# A nanobody against ribosomal protein S6

A surface that mixes exposed hydrocarbon, backbone polar groups and charges poses a chemical problem: a binder must cover the greasy parts while replacing the water it strips from the polar ones. The target here was such a surface on ribosomal protein S6 from Coccomyxa.

Target sequence: MPLYELFCMARPALARPDAAQLIRNIAGAVLSRDGVLTDIKSFGDRQLAYTIKRPGQRYEEAFMWQIDFAAPPSVLDNLKHLLKVDNRIIRYVFLKREPFKPLPTTYKVARQADKQLTSQQ

Starting nanobody: QVQLVESGGGSVQAGGSLRLSCAASGNTDNFLQLGWFRQAPGKEREGVAALNIKRGSKYYADSVKGRFTVSLDNAKNTVYLQMNSLKPEDTALYYCAALVLEPSTAGGPKAFTMYWGQGTQVTVSA

Predicted starting complex, target first:
């Protein structure tokens, strides 16, 4: 069962119940489809290195969080759908971990991506 | 409250076997996942094996695949880790972990809680 890392950016300043429900919905979709969670990380509201534009919206900050999970590859289509239809999600990235490539830890990848976004203004 | 008690750790020579047990107590109806993590000195904690309770699917880290088997005895609320063909690299403190969906209180959001055991030492000598 492949190991994935899902890094998400959502609109900032979510109320705690909304932030928890957002993460729960995605984690729940993994669990309901034969997946297992291996980590859940929240990075809080973080400044973006550049403005992200969506219809009627401009974001200079994002609530950043990540889940690591193992699941059948078919789960990704369902997760992508959930992320695309949720208007609180600004951006998301999936990484598949391979046994033969020493990838950075999920935390390091998220921190490096955040630093790159912040420094590329 | 959920409590997890590990047992079965010890010392063994390379090629040997051990069986770890983790007895869960408290209300186990909301358990979503039971599994094993390990941490060697100076290394990050890593997931070793996990069981999705509702779906029955199992996860194994690549380093233990084919050697370790996770299983659950629902009647005893006990998760097991059968460790075969042990290597010195398997030396670590092994933690039982439970992922639990906490019930909503006063209309607040449900949350996932990870409960951890105290750990049991496994030492594999060459």
């Amino acid at each position: 069962m492949p190991l994935y890392e899902l890094f998400c950016m959502a609109r900032p300043a979510l109320a705690r119940p909304d932030a928890a429900q957002l993460i729960r919905n995605i984690a729940g979709a993994v669990l309901s489809r034969d997946g297992v969670l291996t980590d859940i990380k929240s990075f809080g509201d973080r400044q973006l290195a550049y403005t992200i534009k969506r219809p009627g919206q401009r974001y200079e900050e994002a609530f950043m969080w990540q889940i690591d999970f193992a699941a059948p590859p078919s789960v990704l289509d369902n997760l992508k759908h959930l992320l695309k239809v949720d208007n609180r999600i600004i951006r998301y990235v999936f990484l598949k971990r391979e046994p033969f490539k020493p990838l950075p830890t999920t935390y390091k990848v998220a921190r490096q991506a955040d630093k790159q976004l912040t420094s590329q203004q | 409250q959920v409590q997890l008690v590990e047992s079965g750790g010890g010392s063994v020579q390379a090629g040997g076997s051990l069986r770890l047990s983790c007895a869960a107590s408290g209300n186990t109806d909301n358990f979503l996942q039971l599994g094993w993590f390990r941490q060697a000195p100076g290394k990050e904690r890593e997931g070793v094996a996990a069981l999705n309770i509702k779906r029955g699917s199992k996860y194994y880290a690549d380093s233990v695949k084919g050697r370790f088997t996770v299983s659950l005895d629902n009647a005893k609320n006990t998760v097991y880790l059968q460790m075969n063909s042990l290597k010195p690299e398997d030396t670590a403190l092994y933690y039982c972990a439970a992922l639990v969906l906490e019930p909503s209180t006063a209309g607040g959001p449900k949350a996932f809680t990870m409960y951890w055991g105290q750990g049991t030492q496994v030492t594999v000598s060459a």

No experimental measurements were used, so all structures and binding effects are computational predictions. Residues are numbered sequentially along each chain, not by an antibody scheme.

The site comprised a helix bearing target R16, R24 and L31, a loop with target D34 and G35, and a strand running from target V36 to I40. Initially, the binder's CDR1 and CDR2 met the helix end, loop and strand, while CDR3 lay mainly along the helix. Each variant was made from, and compared with, the best design so far, called the working design.

## The helix and its neighbouring strand

For A111->E, the computation gave much tighter binding. This CDR3 alanine had no lasting contact, whereas glutamate formed a salt bridge with target R16. Binder S104 also gained a hydrogen bond to that arginine, binder L101 met target R24, and binder F112 reached target I40. An acid plausibly suited this arginine-bearing helix, and the variant became the working design.

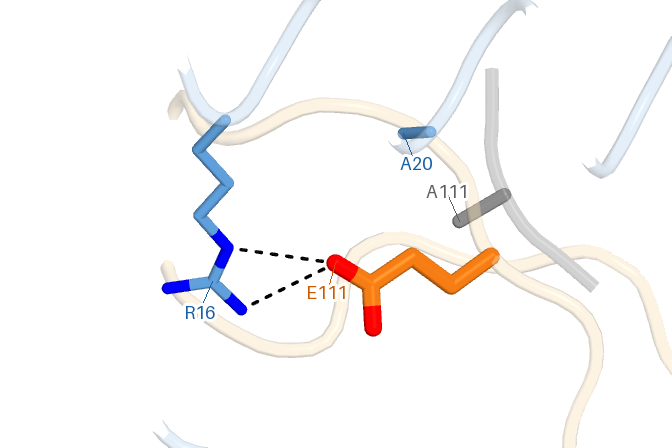
A111->E near target R16 and A20, with the old side chain gray, the new one orange and target residues blue. These views use one predicted model apiece and draw its polar contacts as dashes; the text follows the consensus of the predictions, so the two can differ.

Y59->F, L101->Y and E111->A together were predicted to fall far below the working design. In CDR2, Y59 had rested on target L3, V36 and A70, while in CDR3, L101 had touched target R24 and E111 had paired with target R16. The variant could not be placed reliably. Removing the acid was a likely cost, although the other mutations may have contributed.

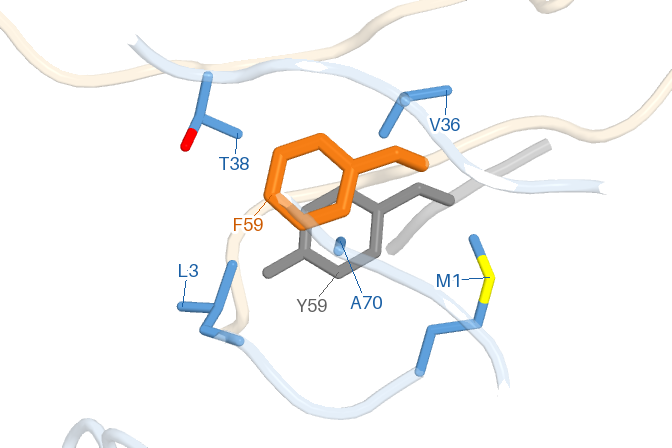
Y59->F beside target M1, L3, V36, T38 and A70.

Q33->V, S57->H and K110->E were expected to weaken the complex greatly. Q33 in CDR1 and S57 in CDR2 had hydrogen-bonded to the backbones of target L37 and D34, respectively, and the backbone of K110 in CDR3 had bonded to target R24. No dependable pose emerged. Valine has no side-chain hydrogen-bonding group and histidine is bulkier than serine, so either could have disturbed the fit.

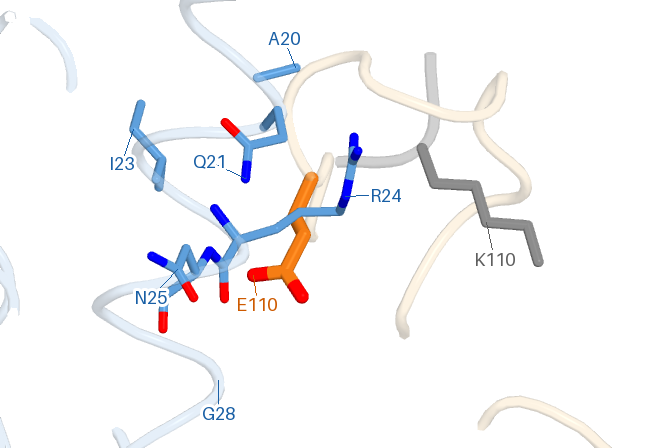
K110->E, overlaid on the earlier pose, near target A20, Q21, I23, R24, N25 and G28.

Given G107->Y, K110->R and M114->F, all in CDR3, the binder was predicted to bind better. M114 had only grazed target L37 and T38, but phenylalanine lay against the strand from target L37 to I40. Y107 brushed target R16, and R110 kept the backbone bond to target R24 while settling against it despite their like charges. Binder F112 added target G28, and binder S104 lost its hydrogen bond. Fuller strand coverage may explain the gain, though no mutation was isolated. All three were carried forward.

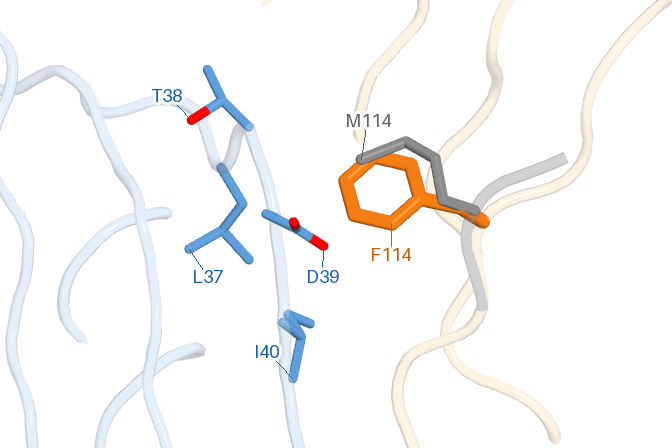
M114->F beside target L37, T38, D39 and I40.

With Y107->G, R110->K and F112->Q in place, modelled binding was much weaker. F112 had spread across target R24, A27, G28, L31 and I40, whereas glutamine reached only R24. The two reverted positions held no steady contact, and binder L101 and P109 lost helix contacts. A polar amide probably suited this largely nonpolar patch poorly, but the reversions confounded the comparison.

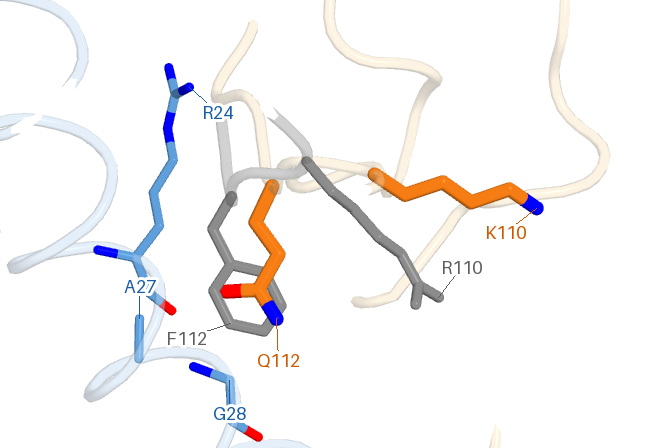
F112->Q and R110->K near target R24, A27 and G28, with the old binder overlaid on the new pose.

Computed binding for P103->Y was essentially unaltered. Neither residue at this CDR3 position touched the target consistently, although binder R110 stopped packing against target R24. The ring apparently had nothing to cover, and the mutation was not kept.

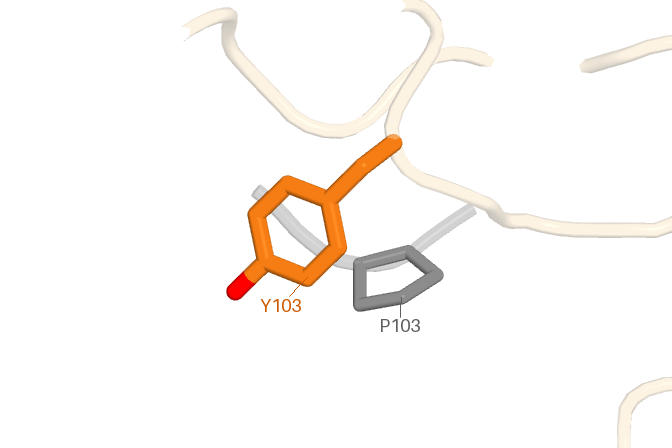
P103->Y, with no target residue close enough to draw.

## Around the target's acidic loop

N52->F, R55->G and R110->K were predicted to land far below the working design. In CDR2, N52 had hydrogen-bonded to the backbone of target L31 and G35, and R55 had formed a salt bridge with target D34. R110 had lain against target R24. The new pose was uncertain, but neither phenylalanine nor glycine could have supplied those CDR2 side-chain bonds.

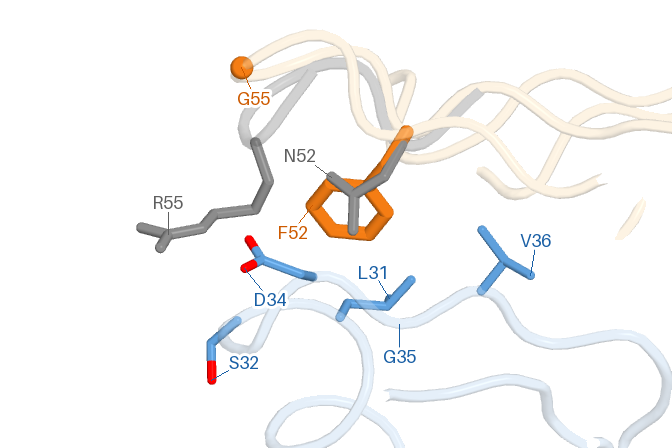
N52->F and R55->G, overlaid on the earlier pose, near target L31, S32, D34, G35 and V36.

R55->K, L99->R and P109->F were expected to destabilize the complex severely, and the variant had no trustworthy placement. Lysine preserved the charge facing target D34, though not arginine's shape. In CDR3, L99 had nestled against target L31 and L37, and P109 against target R16, P17 and A20. A charge between leucines and a ring replacing compact proline were both plausible liabilities.

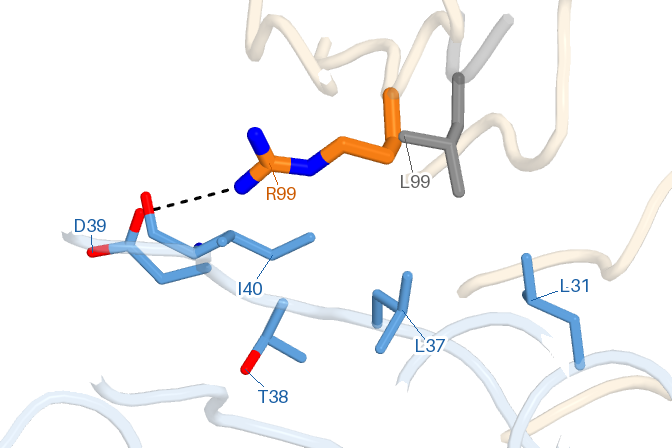
L99->R near target L31, L37, T38, D39 and I40.

With Q33->I, N52->L and P109->Q, the binder was judged likely to bind far worse. The two amides that had bonded to the backbone of target L31, G35 and L37 became hydrocarbons, and the proline against the helix became polar. Without a reliable pose, unsatisfied backbone groups remained only a possible explanation.

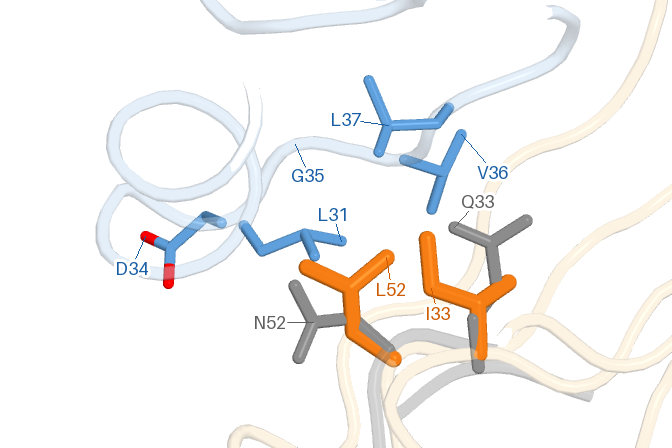
Q33->I and N52->L, overlaid on the earlier pose, near target L31, D34, G35, V36 and L37.

Once R55->N, G108->Y and E111->Y were introduced, predicted binding was much weaker. Asparagine removed the charge paired with target D34. The tyrosines replaced CDR3 residues that, in this working design, only skimmed the helix around target R16. No convincing pose was found, so lost charge could not be distinguished from added bulk.

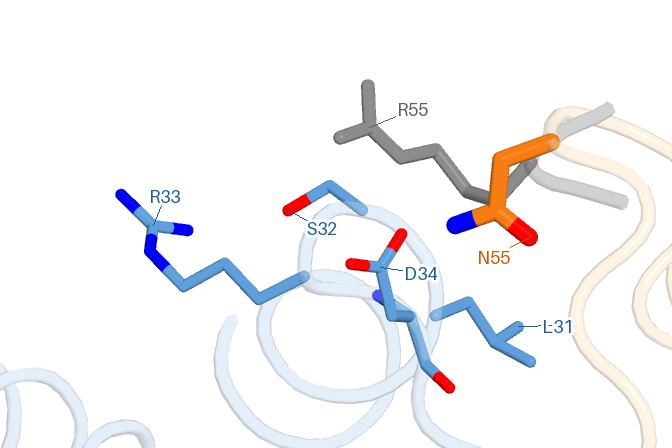
R55->N, overlaid on the earlier pose, near target L31, S32, R33 and D34.

## CDR3 along the helix

The calculation for S104->N, P109->A and F112->L indicated tighter binding. N104 lightly touched target R16, where serine had no steady contact. A109 retained target R16 and P17 but lost A20, and L112 kept only target I40 from phenylalanine's broad patch. Elsewhere, binder Y107 settled onto target R16 and binder R55 onto target S32. These mixed changes did not clearly explain the gain. All three mutations entered the working design.

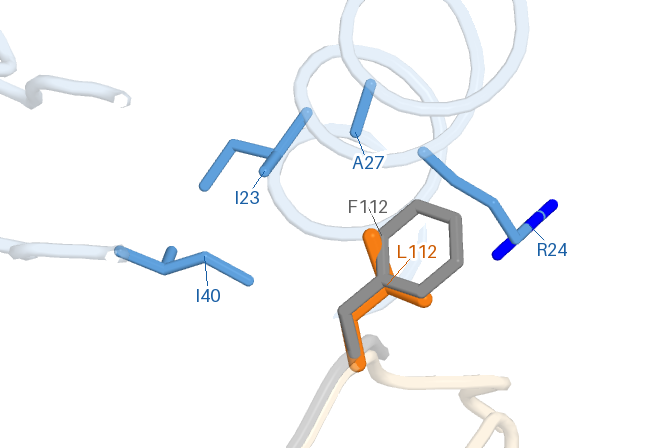
F112->L near target I23, R24, A27 and I40, with the old binder overlaid on the new pose.

## The helix end, loop and strand

L32->V, R55->S and Y59->H were modelled as far inferior to the working design. In CDR1, the shorter V32 scarcely reached target L31, and in CDR2, S55 lost target S32 and D34. H59 gained a hydrogen bond to the target D34 backbone but gave up target L3 and A70. Binder N52 and S57 also lost their bonds to the loop, suggesting a wider loosening that one new bond could not offset.

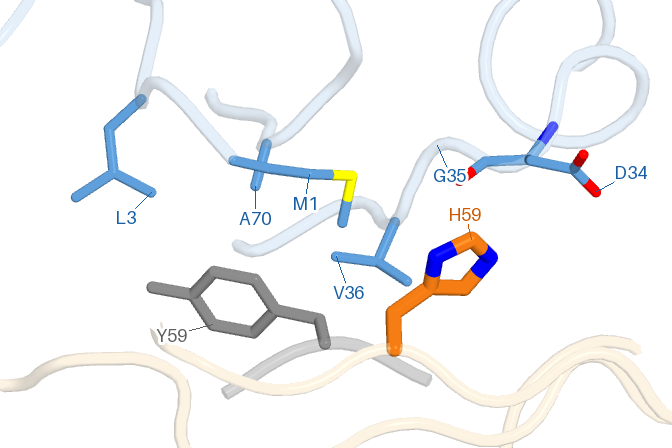
Y59->H beside target M1, L3, D34, G35, V36 and A70.

L99->I alone was expected to weaken the complex greatly. Isoleucine kept target L37 but lost target L31. Although binder L112 gained target A27, binder Y59 and L101 lost contacts, and a salt bridge between framework E44 and target R97 disappeared. Since the two side chains are isomers, shape was the likely cause: isoleucine branches closer to the backbone.

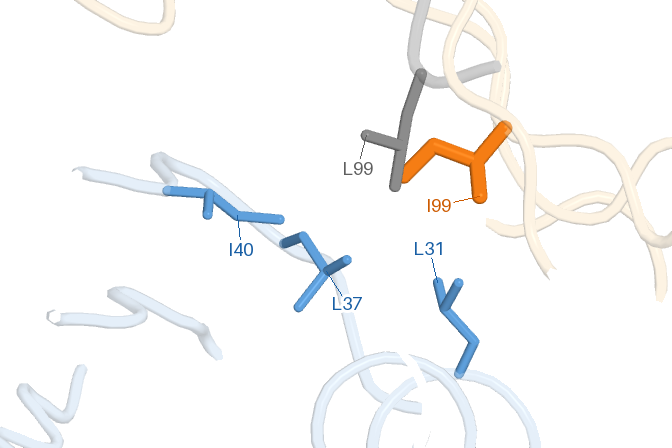
L99->I near target L31, L37 and I40.

Given only R55->L, the binder was predicted to bind far worse. Leucine still touched target S32, but the salt bridge to target D34 vanished, along with the hydrogen bonds from binder N52 to target G35 and binder S57 to target D34. This suggested that arginine also helped hold its CDR2 neighbours against the loop.

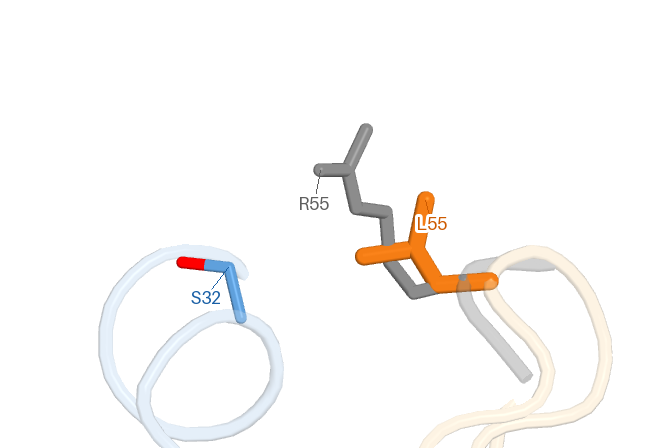
R55->L near target S32, with the old binder overlaid on the new pose.

With Q33->F as the sole mutation, computed binding was much weaker, and the pose was unresolved. Glutamine had lain against target V36 and L37 while hydrogen-bonding to the L37 backbone. Phenylalanine, like valine and isoleucine earlier, could not supply that bond, which suggested that this strand edge needed a polar partner.

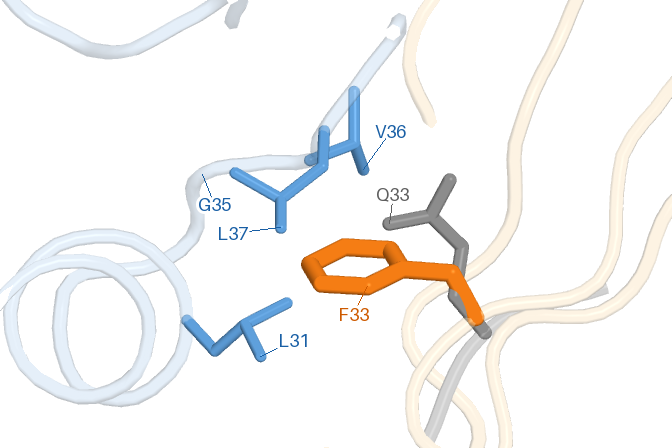
Q33->F, overlaid on the earlier pose, near target L31, G35, V36 and L37.

For R55->S, Y107->W and E111->F, the prediction was much weaker binding. S55 hydrogen-bonded to target D34 in place of the salt bridge, W107 only grazed target R16 and P17, and F111 traded the salt bridge with target R16 for contact with target A20. Framework E44 lost its ion pair too, and binder S57 its hydrogen bond. Neutral contacts apparently compensated poorly for the charged ones.

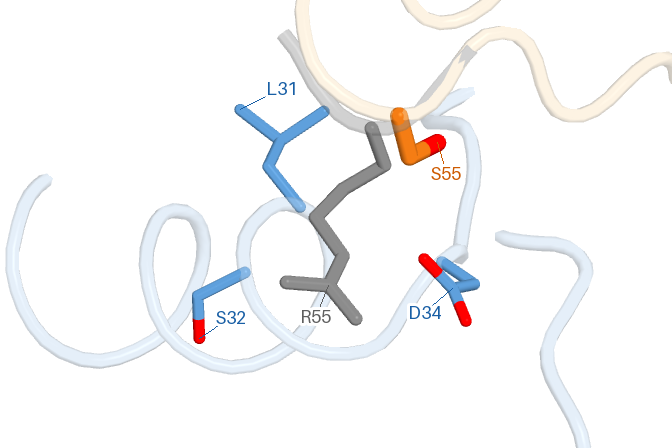
R55->S near target L31, S32 and D34.

## What this target wants from a binder

The best design overall carried S104->N, G107->Y, P109->A, K110->R, A111->E, F112->L and M114->F. It was predicted to bind far better than the starting nanobody, with a confidently modelled interface.

Final sequence: QVQLVESGGGSVQAGGSLRLSCAASGNTDNFLQLGWFRQAPGKEREGVAALNIKRGSKYYADSVKGRFTVSLDNAKNTVYLQMNSLKPEDTALYYCAALVLEPNTAYGARELTFYWGQGTQVTVSA

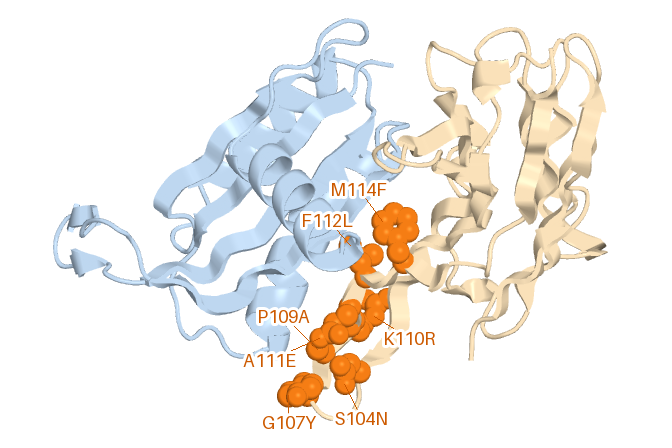
The final complex, with the target pale blue, the binder pale orange and side chains that differ from the start as orange spheres.

The predictions favored complementary charges at opposite ends of the site: binder E111 for target R16 and binder R55 for target D34. Between them, they favored binder Q33 bonding to the strand backbone and leucine at binder position 99 spanning target L31 and L37. Each of these choices was supported by a single mutation.

Combined mutations gave less certain support for polar N52 and S57 at the target loop, L32 and Y59 on nearby nonpolar surface, F114 over the strand, and a hydrophobic residue at binder position 112 near target I40. The predictions argued against neutralizing the paired charges, replacing backbone-bonding amides with hydrocarbons, or treating isoleucine as interchangeable with leucine, and showed no benefit from added bulk beyond the target's reach.